# A helical minibinder against a Caballeronia integrase

The binder covered a largely helical surface of an integrase from Caballeronia, possibly a single domain of the protein. In the middle lay small, uncharged side chains and a tyrosine, with lysines and arginines on either side and a short hydrophobic stretch nearby. The 93-residue binder met this surface mainly through its second and fourth helices.

Target sequence: MLKGTVNVFEVGQRLHIVKQDMIKRRAAAAGAEGVSVVEERKIASAFYKLVQTEMGFSQATTAQYVRVYKRFADSKHRSQVEALFTAGDLALLVPFPDDELDNVVSAKEANPGMTRNQLKQRLGARKAGELVLDCRPEHSPPRP

Starting binder: MKLKLTKKEKEVFEKLIKYADEFIEAMEKGEELFELQSNVQEELMALFDSPEYQNLPDKLKDANIEFIEAVFDGNLEKMKEFLKEIKKLFKEN

Predicted complex (target, then binder):
């Protein structure tokens, strides 16, 4: 690619700010009554349409960037995950608390070529290992 | 009934409902099946990024926004609620 890599967190932060600005403008117009559910849905529709028009991102891609940013913006892992993972890979990490990500982040640093499937396997095994300090998760296909 | 679905729109919604049901079922069976859940979530993402989905009228795509957001939040109850609404929309073609 002739262009440098897209910074996932810069994209996610920008999208988040745009969305919050649109909400803030509608809340100001609504005054003391606040923003209704109907108005929230209109804001969401307008936001995703704007992003599609301006950046070509689908609704799902946009939601992914925003969620990833919000999850990791204040995380102890922010610098590492920003440098090491794509937005799609980061989406897999979102449901895990920071303390549970230490080993996965270290593993990705040690092996930058780690595939998404390898990442999924580590996240699954980590969850099984958390319940029992054991190298084989019970929920994988039977047998080893 | 305000919306009437074309054949192409029905096909896209059928796929969406299929994958959404599979994802919800996987989540209900427990988070120990993370690989299964993530694989089905990727199928949903591919559908939402597909040209077939992108070509849907805005009104139909807007109906799915809250479901999409619930998927990324991992919010099973909202996913069920909004999928019920999507199914209702599909039945009224």
């Amino acid at each position: 690619m002739l262009k440098g890599t897209v910074n996932v967190f810069e994209v996610g932060q920008r999208l988040h700010i745009v969305k919050q600005d649109m909400i803030k403008r509608r809340a100001a117009a609504a005054g003391a009554e606040g923003v209704s559910v109907v108005e929230e849905r209109k804001i969401a529709s307008a936001f995703y349409k704007l992003v599609q028009t301006e950046m070509g991102f689908s609704q799902a891609t946009t939601a992914q960037y925003v969620r990833v940013y919000k999850r990791f913006a204040d995380s102890k892992h922010r610098s590492q995950v920003e440098a090491l993972f794509t937005a799609g890979d980061l989406a897999l990490l979102v449901p895990f608390p920071d303390d549970e990500l230490d080993n996965v982040v270290s593993a990705k640093e040690a092996n930058p070529g780690m595939t998404r499937n390898q990442l999924k396997q580590r996240l699954g095994a980590r969850k099984a290992g958390e319940l029992v300090l054991d190298c084989r998760p019970e929920h994988s296909p039977p047998r080893p | 009934m305000k919306l009437k679905l074309t054949k192409k729109e029905k096909e896209v919604f059928e796929k969406l409902i299929k994958y959404a049901d599979e994802f919800i079922e996987a989540m209900e069976k427990g988070e120990e099946l993370f690989e299964l859940q993530s694989n089905v979530q990727e199928e949903l993402m591919a559908l939402f990024d597909s040209p077939e989905y992108q070509n849907l009228p805005d009104k139909l795509k807007d109906a799915n926004i809250e479901f999409i957001e619930a998927v990324f939040d991992g919010n099973l109850e909202k996913m069920k609620e909004f999928l019920k609404e999507i199914k209702k929309l599909f039945k009224e073609n």

All structures and effects on binding described here came from a model, and none was measured. A script chose the changes, always in the binder, and each variant was built on the best design so far and compared with it.

## The rim and the helical faces

The first variant, Glu31 to Pro with Asp73 to Ala, was predicted to bind better and became the best design so far. In a binder loop, Glu31 had only grazed the target's Lys127, whereas proline packed against it and may also have stiffened the loop. Ala73 gave up the aspartate's salt bridge to target Arg67 and kept only a faint contact. That bridge was evidently expendable in this combination, though neither change could be credited alone.

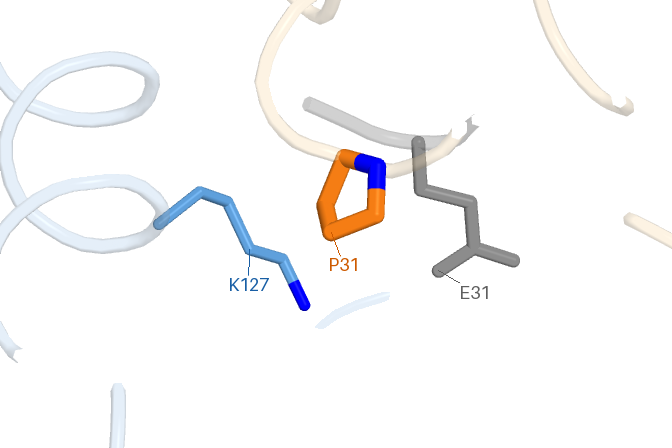
Binder Glu31 to Pro beside target Lys127, with the old side chain gray, the new one orange and target residues blue, as in all the close-ups. Each close-up shows one of several predicted models, with close polar atoms joined by dashes; the discussion ignores those that don't recur across predictions.

Changing Glu42 to Ala and Met45 to Glu, both in helix 2, brought a large predicted loss, and the model could not place the binder with confidence. Glu42 had formed salt bridges with the target's Arg116 and Lys120, while Met45 had rested on its Ala60 and Thr61. Removing a well-paired charge and putting another on a mostly nonpolar contact could each have been costly.

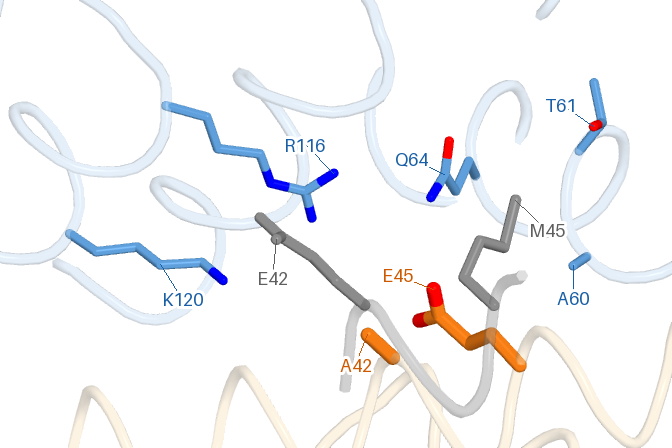
Met45 to Glu and Glu42 to Ala, with target Ala60, Thr61, Gln64, Arg116 and Lys120.

Glu35 to Ile with Ile65 to Ser scored far below the best design so far. Ile35 lay against target Lys120 and Gln121, just as the glutamate had. The clearer difference was in helix 4, where Ile65 had packed against the target's Ala44, Tyr48 and Gln59, and serine reached only the tyrosine. A small polar group probably left this space poorly filled.

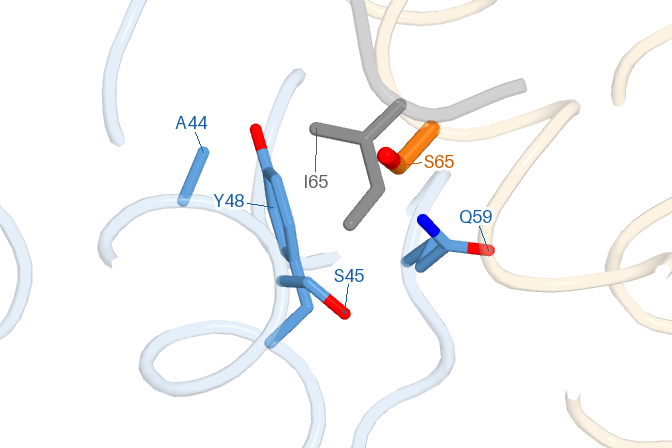
Ile65 to Ser, with target Ala44, Ser45, Tyr48 and Gln59.

The variant carrying Tyr53 to Met and Ile68 to Val was also far inferior by the score. Tyr53, in helix 3, had brushed target Gln59, and methionine made no lasting contact. The shorter Val68 touched Gln59 in place of Ala60. Binder Gln54 also left target Ser58, and binder Asp58 lost its salt bridge to target Lys49, suggesting that the disturbance spread along this edge.

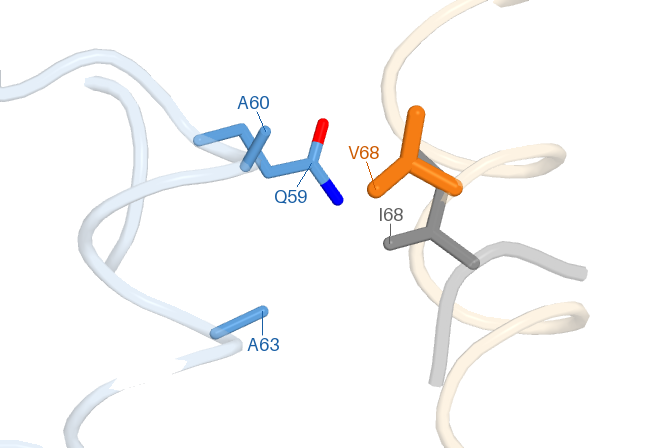
Ile68 to Val, with target Gln59, Ala60 and Ala63.

## Around Arg116, Lys120 and the central patch

Glu42 to Met with Ala73 to Ser was predicted to bind worse. Methionine could lie against the target's Arg116, but without a charge it could not replace the salt bridges to that residue and Lys120. Ser73 touched target Arg67 as lightly as alanine had, so the missing charge was the likelier cause.

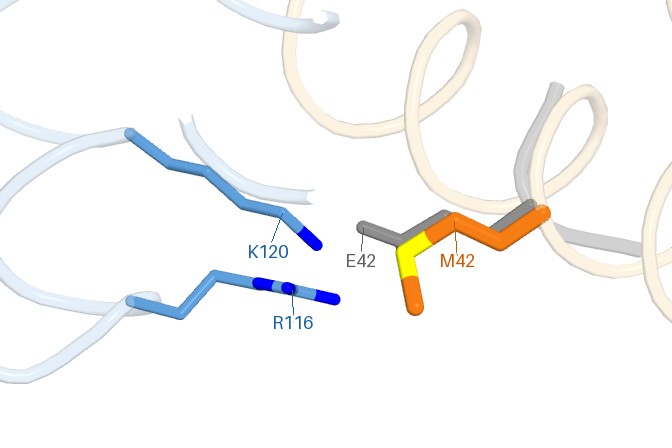
Glu42 to Met, with target Arg116 and Lys120.

Asp49 to Asn together with Phe72 to Met gave a predicted gain, and both were carried forward. Asn49 kept the hydrogen bond to target Ser58, though in this structure not the one to Thr61. Met72 covered the same target residues as the phenylalanine (Ala60, Ala63, Gln64 and Arg67) but lacked its backbone hydrogen bond to Arg67. A flexible side chain may have fitted more comfortably, but the contacts themselves did not explain the gain.

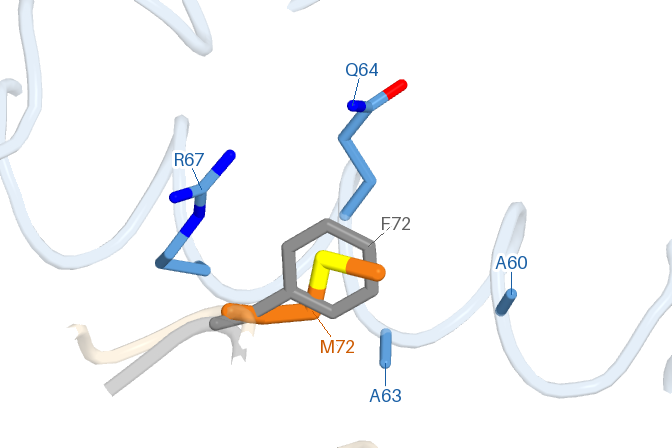
Phe72 to Met, with target Ala60, Ala63, Gln64 and Arg67.

Next, Glu42 to Asp with Gly74 to Phe scored above that design and replaced it as the best so far. Aspartate, though shorter, preserved the salt bridges to target Arg116 and Lys120. In the loop after helix 4, glycine had made no steady contact, whereas Phe74 packed onto the target's Val94 and Pro95. Binder Asp62 also gained a hydrogen bond to target Gln59, while Met72 drew away from Ala60. The new hydrophobic contact was a plausible source of the gain, although it was not tested alone.

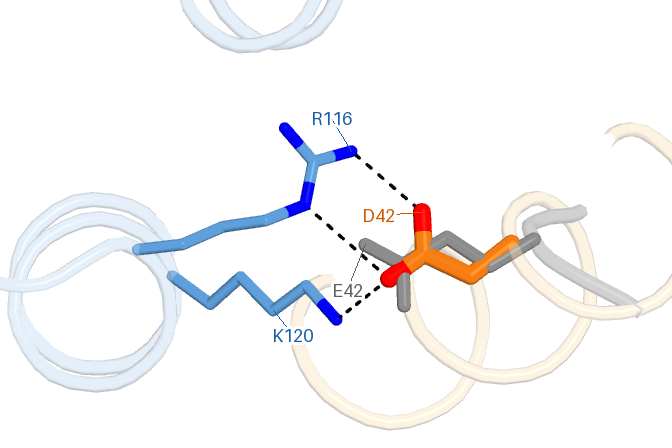
Glu42 to Asp, with target Arg116 and Lys120.

Asn39 to Asp, paired with a return of Asn49 to Asp, left predicted binding about the same and was not kept. At position 39, a hydrogen bond to target Lys120 became a salt bridge. At position 49, amide and acid alike now bonded to target Ser58 and Thr61. Unless opposing effects canceled, both positions accepted either group.

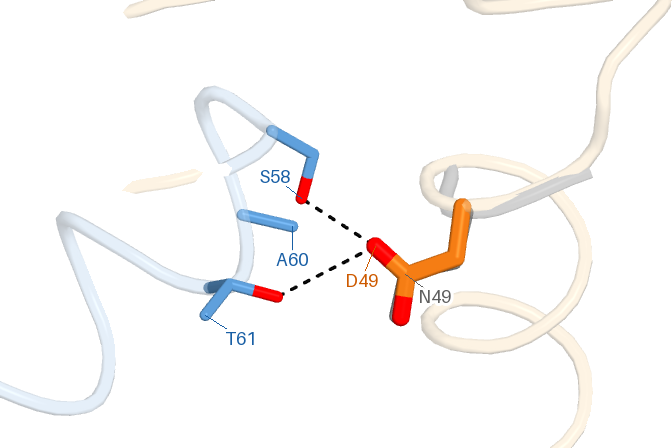
Asn49 to Asp, with target Ser58, Ala60 and Thr61.

## The hydrophobic stretch and the Arg41 helix

Replacing Phe34 with Ala and Asp62 with Gly caused a large predicted loss. Phe34 had nestled among the target's Leu92, Phe96 and Leu123, and Asp62 had hydrogen-bonded to its Ser45 and Gln59. The binder took a different pose, with Ala34 against target Tyr48 and Gly62 out of steady contact. Anchors on both helices had gone at once, and glycine may also have weakened helix 4.

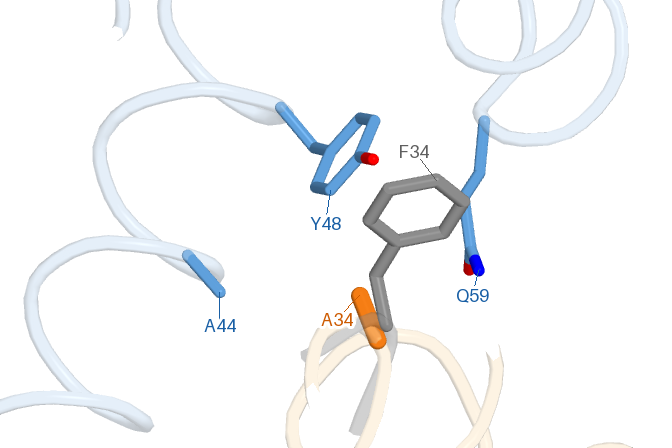
Phe34 to Ala, with the old binder laid onto the new pose beside target Ala44, Tyr48 and Gln59.

Asp62 to Asn with Glu66 to Gln scored far below the best design so far, and no reliable pose emerged. These changes kept the shapes of both side chains but removed their charges. Glu66 had formed a salt bridge with target Arg41, and Asp62 had bonded to Ser45 and Gln59. Negative charge on this part of helix 4 therefore seemed important, at one position or both.

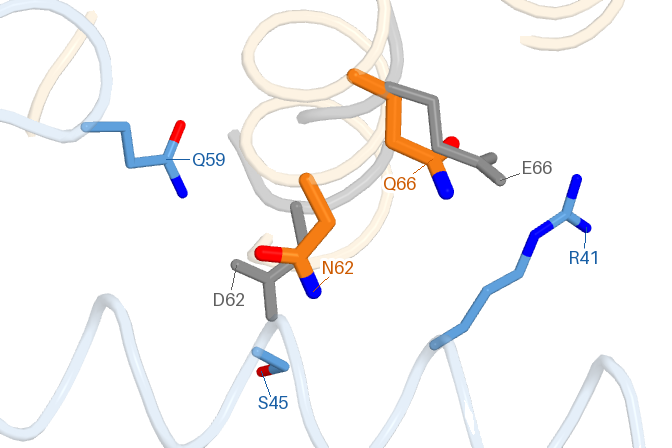
Asp62 to Asn and Glu66 to Gln, with the variant laid onto the earlier pose beside target Arg41, Ser45 and Gln59.

With Asp42 to Ser and Glu66 to Asp, the binder was predicted to bind much worse. Ser42 lost the salt bridges and merely skimmed target Lys120. Asp66 retained its charge but hardly reached target Arg41, suggesting that length mattered here in a way it had not at position 42. The pose shifted, and binder Phe74 slipped off target Val94.

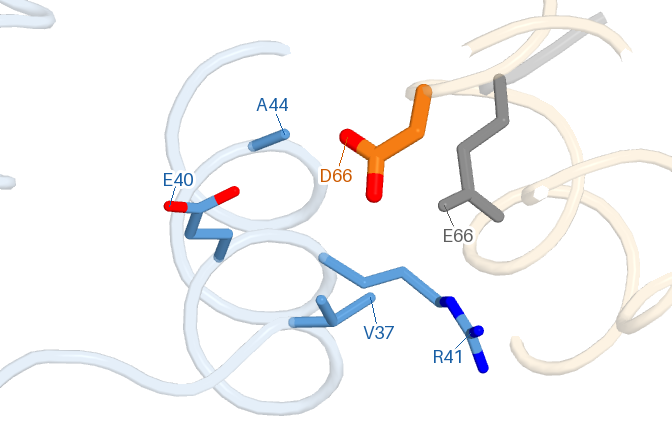
Glu66 to Asp, with target Val37, Glu40, Arg41 and Ala44.

Phe74 to Arg with Glu85 to Lys proved far inferior by the score. Arginine abandoned the packing on target Val94 and Pro95, and lysine ended a salt bridge from helix 5 to target Arg41. Neither new residue held a contact, the pose moved, and binder Glu66 lost its packing on Arg41. Added positive charge was probably a poor match for so basic a surface.

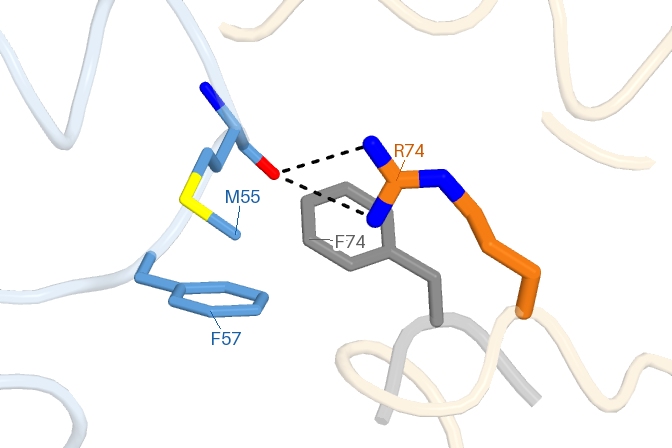
Phe74 to Arg, with the old binder laid onto the new pose beside target Met55 and Phe57.

A large predicted loss also followed Phe34 to Met with Tyr53 to Leu. Methionine kept the contact with target Phe96 but not those with Leu92 and Leu123, so it seemed a poor substitute for the broad ring. Leu53 lost the tyrosine's light touch on target Gln59, and binder Asp62 let go of target Ser45. Both variants that replaced Tyr53 had fared badly, so a role in supporting the binder's own fold remained possible.

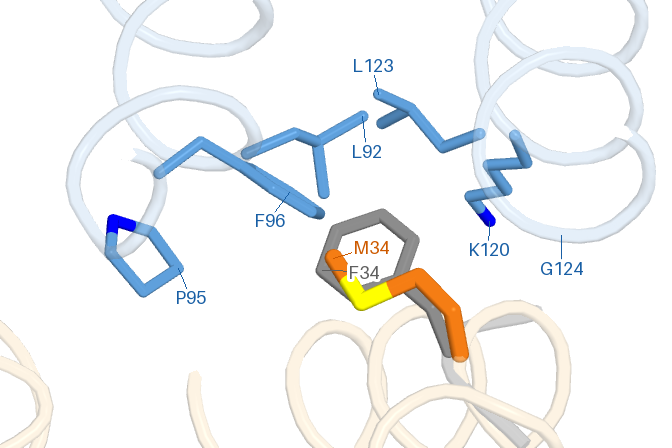
Phe34 to Met, with target Leu92, Pro95, Phe96, Lys120, Leu123 and Gly124.

## Helix 2 and the flanking contacts

Asp42 to Phe with Asp58 to Glu was predicted to bind worse. The phenylalanine found no stable contact where aspartate had paired with target Arg116 and Lys120. Glu58, despite keeping the charge, lost the aspartate's packing and salt bridge with target Lys49. Either broken pairing could have accounted for the result.

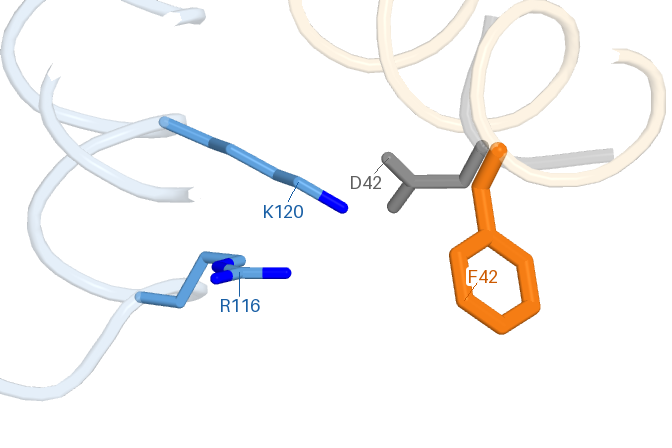
Asp42 to Phe, with target Arg116 and Lys120.

Glu35 to Met and Ala73 to Val together scored below the best design so far. Met35 added packing on target Lys120 to the existing contact with Gln121, and Val73 rested on target Arg67 as alanine now did. Elsewhere, binder Phe34 left target Leu92, and binder Asp62 and Ile65 both lost Gln59. The changed positions offered no clear explanation, although valine is less suited to a helix than alanine.

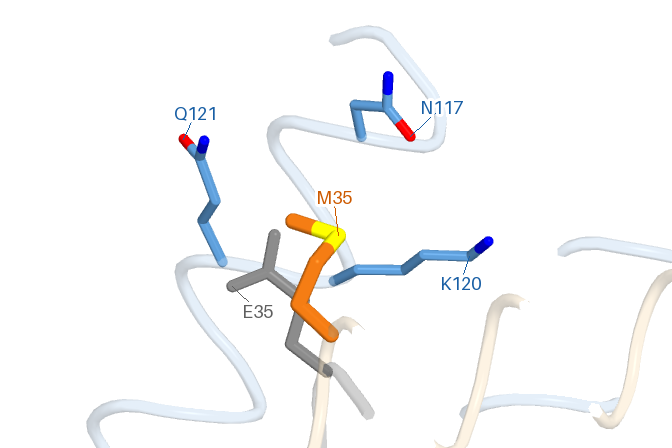
Glu35 to Met, with target Asn117, Lys120 and Gln121.

The combination of Asp42 to Ser and Lys61 to Ile was far inferior by the score. Serine made no steady contact in place of the salt bridges to target Arg116 and Lys120. Ile61, like the lysine, only grazed target Gln59, which lost its hydrogen bond from binder Asp62. Every variant lacking an acid at position 42 had scored lower, which pointed to that charge, although each also carried a second change.

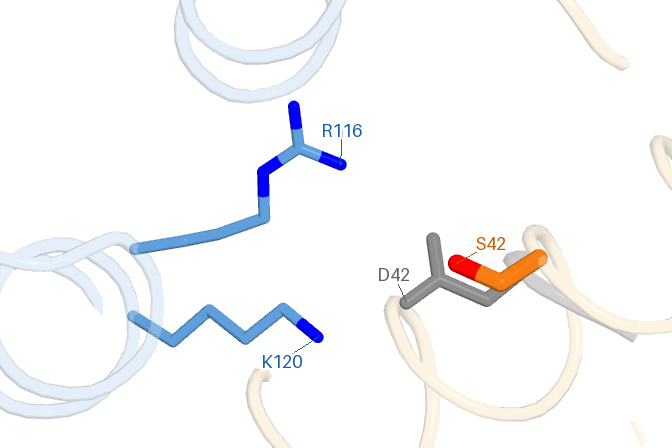
Asp42 to Ser, with target Arg116 and Lys120.

Met45 to Phe with Phe74 to Leu produced a predicted loss. Phe45 kept the methionine's contacts with target Ala60 and Gln64 and added Thr61, but binder Met72 came away from target Arg67. Leu74 held target Pro95 without reaching Val94. Extra bulk in the center apparently did not make up for thinner packing elsewhere.

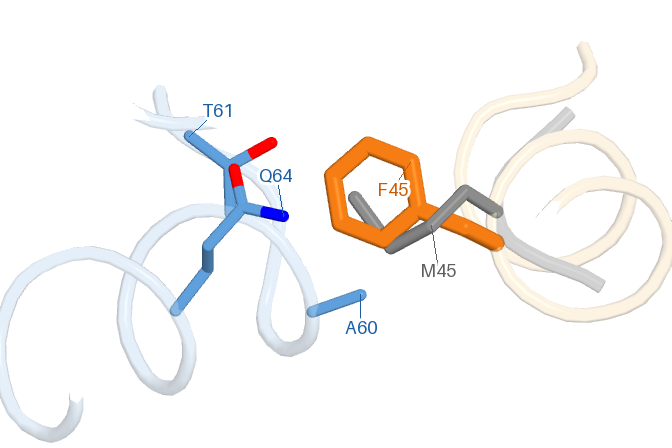
Met45 to Phe, with target Ala60, Thr61 and Gln64.

Gln41 to His with Glu85 to Val scored level with the best design so far and was not adopted. Histidine lost the glutamine's marginal contact with target Leu92, and valine gave up the salt bridge to target Arg41. Meanwhile, binder Pro31 picked up target Leu131, and Met72 regained Ala60. The Glu85 bridge thus looked dispensable, suggesting that the earlier loss with Arg74 and Lys85 owed more to the missing ring or the added positive charge.

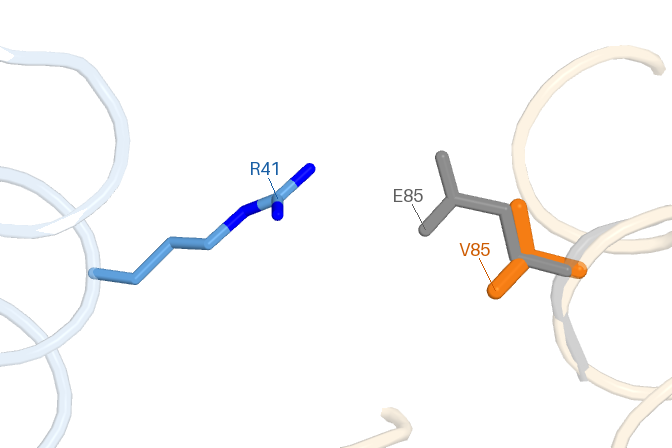
Glu85 to Val, with target Arg41.

## The whole interface

The best design overall was the seventh variant, which differed from the start by Pro31, Asp42, Asn49, Met72, Ala73 and Phe74. It was predicted to bind far better than the starting binder, and its interface was modelled with confidence.

Final binder: MKLKLTKKEKEVFEKLIKYADEFIEAMEKGPELFELQSNVQDELMALFNSPEYQNLPDKLKDANIEFIEAVMAFNLEKMKEFLKEIKKLFKEN

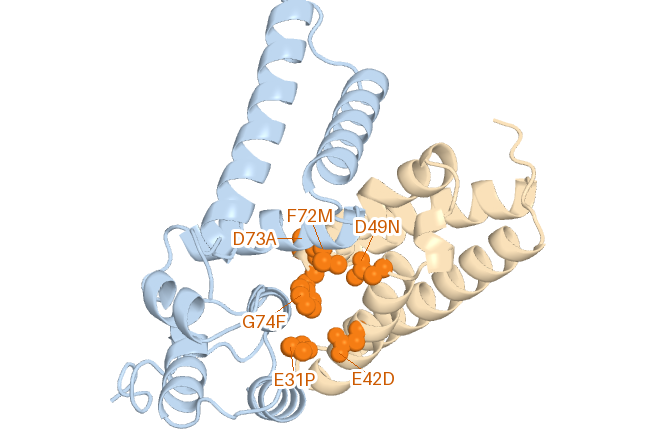
The final complex, with the target pale blue, the binder pale orange and the side chains that differ from the start as orange spheres.

Because changes came in pairs, the preferences at single positions remained inferences. The predictions favored well-placed acids facing the target's basic flanks: Asp or Glu at binder position 42 for Arg116 and Lys120, Glu at 66 for Arg41, and Asp at 58 for Lys49. They also favored Asp62 beside target Ser45 and Gln59. Binder Glu69, which paired with target Lys19 and Tyr48, was never varied. Acids at 73 and 85 appeared optional, and either Asn or Asp served at 39 and 49.

In the center, the predictions favored nonpolar side chains of moderate size, with binder Ile65 against target Ala44 and Tyr48, and Met45, Ile68 and Met72 over the patch around target Ala60 and Gln64. Aromatic rings suited the hydrophobic stretch, with binder Phe34 on target Leu92, Phe96 and Leu123, and Phe74 on Val94 and Pro95. The changes to avoid, by these predictions, were neutralizing the key acids, altering their reach at 58 or 66, shrinking the hydrophobic anchors or making them polar, replacing Tyr53, and bringing positive charge to this already basic face.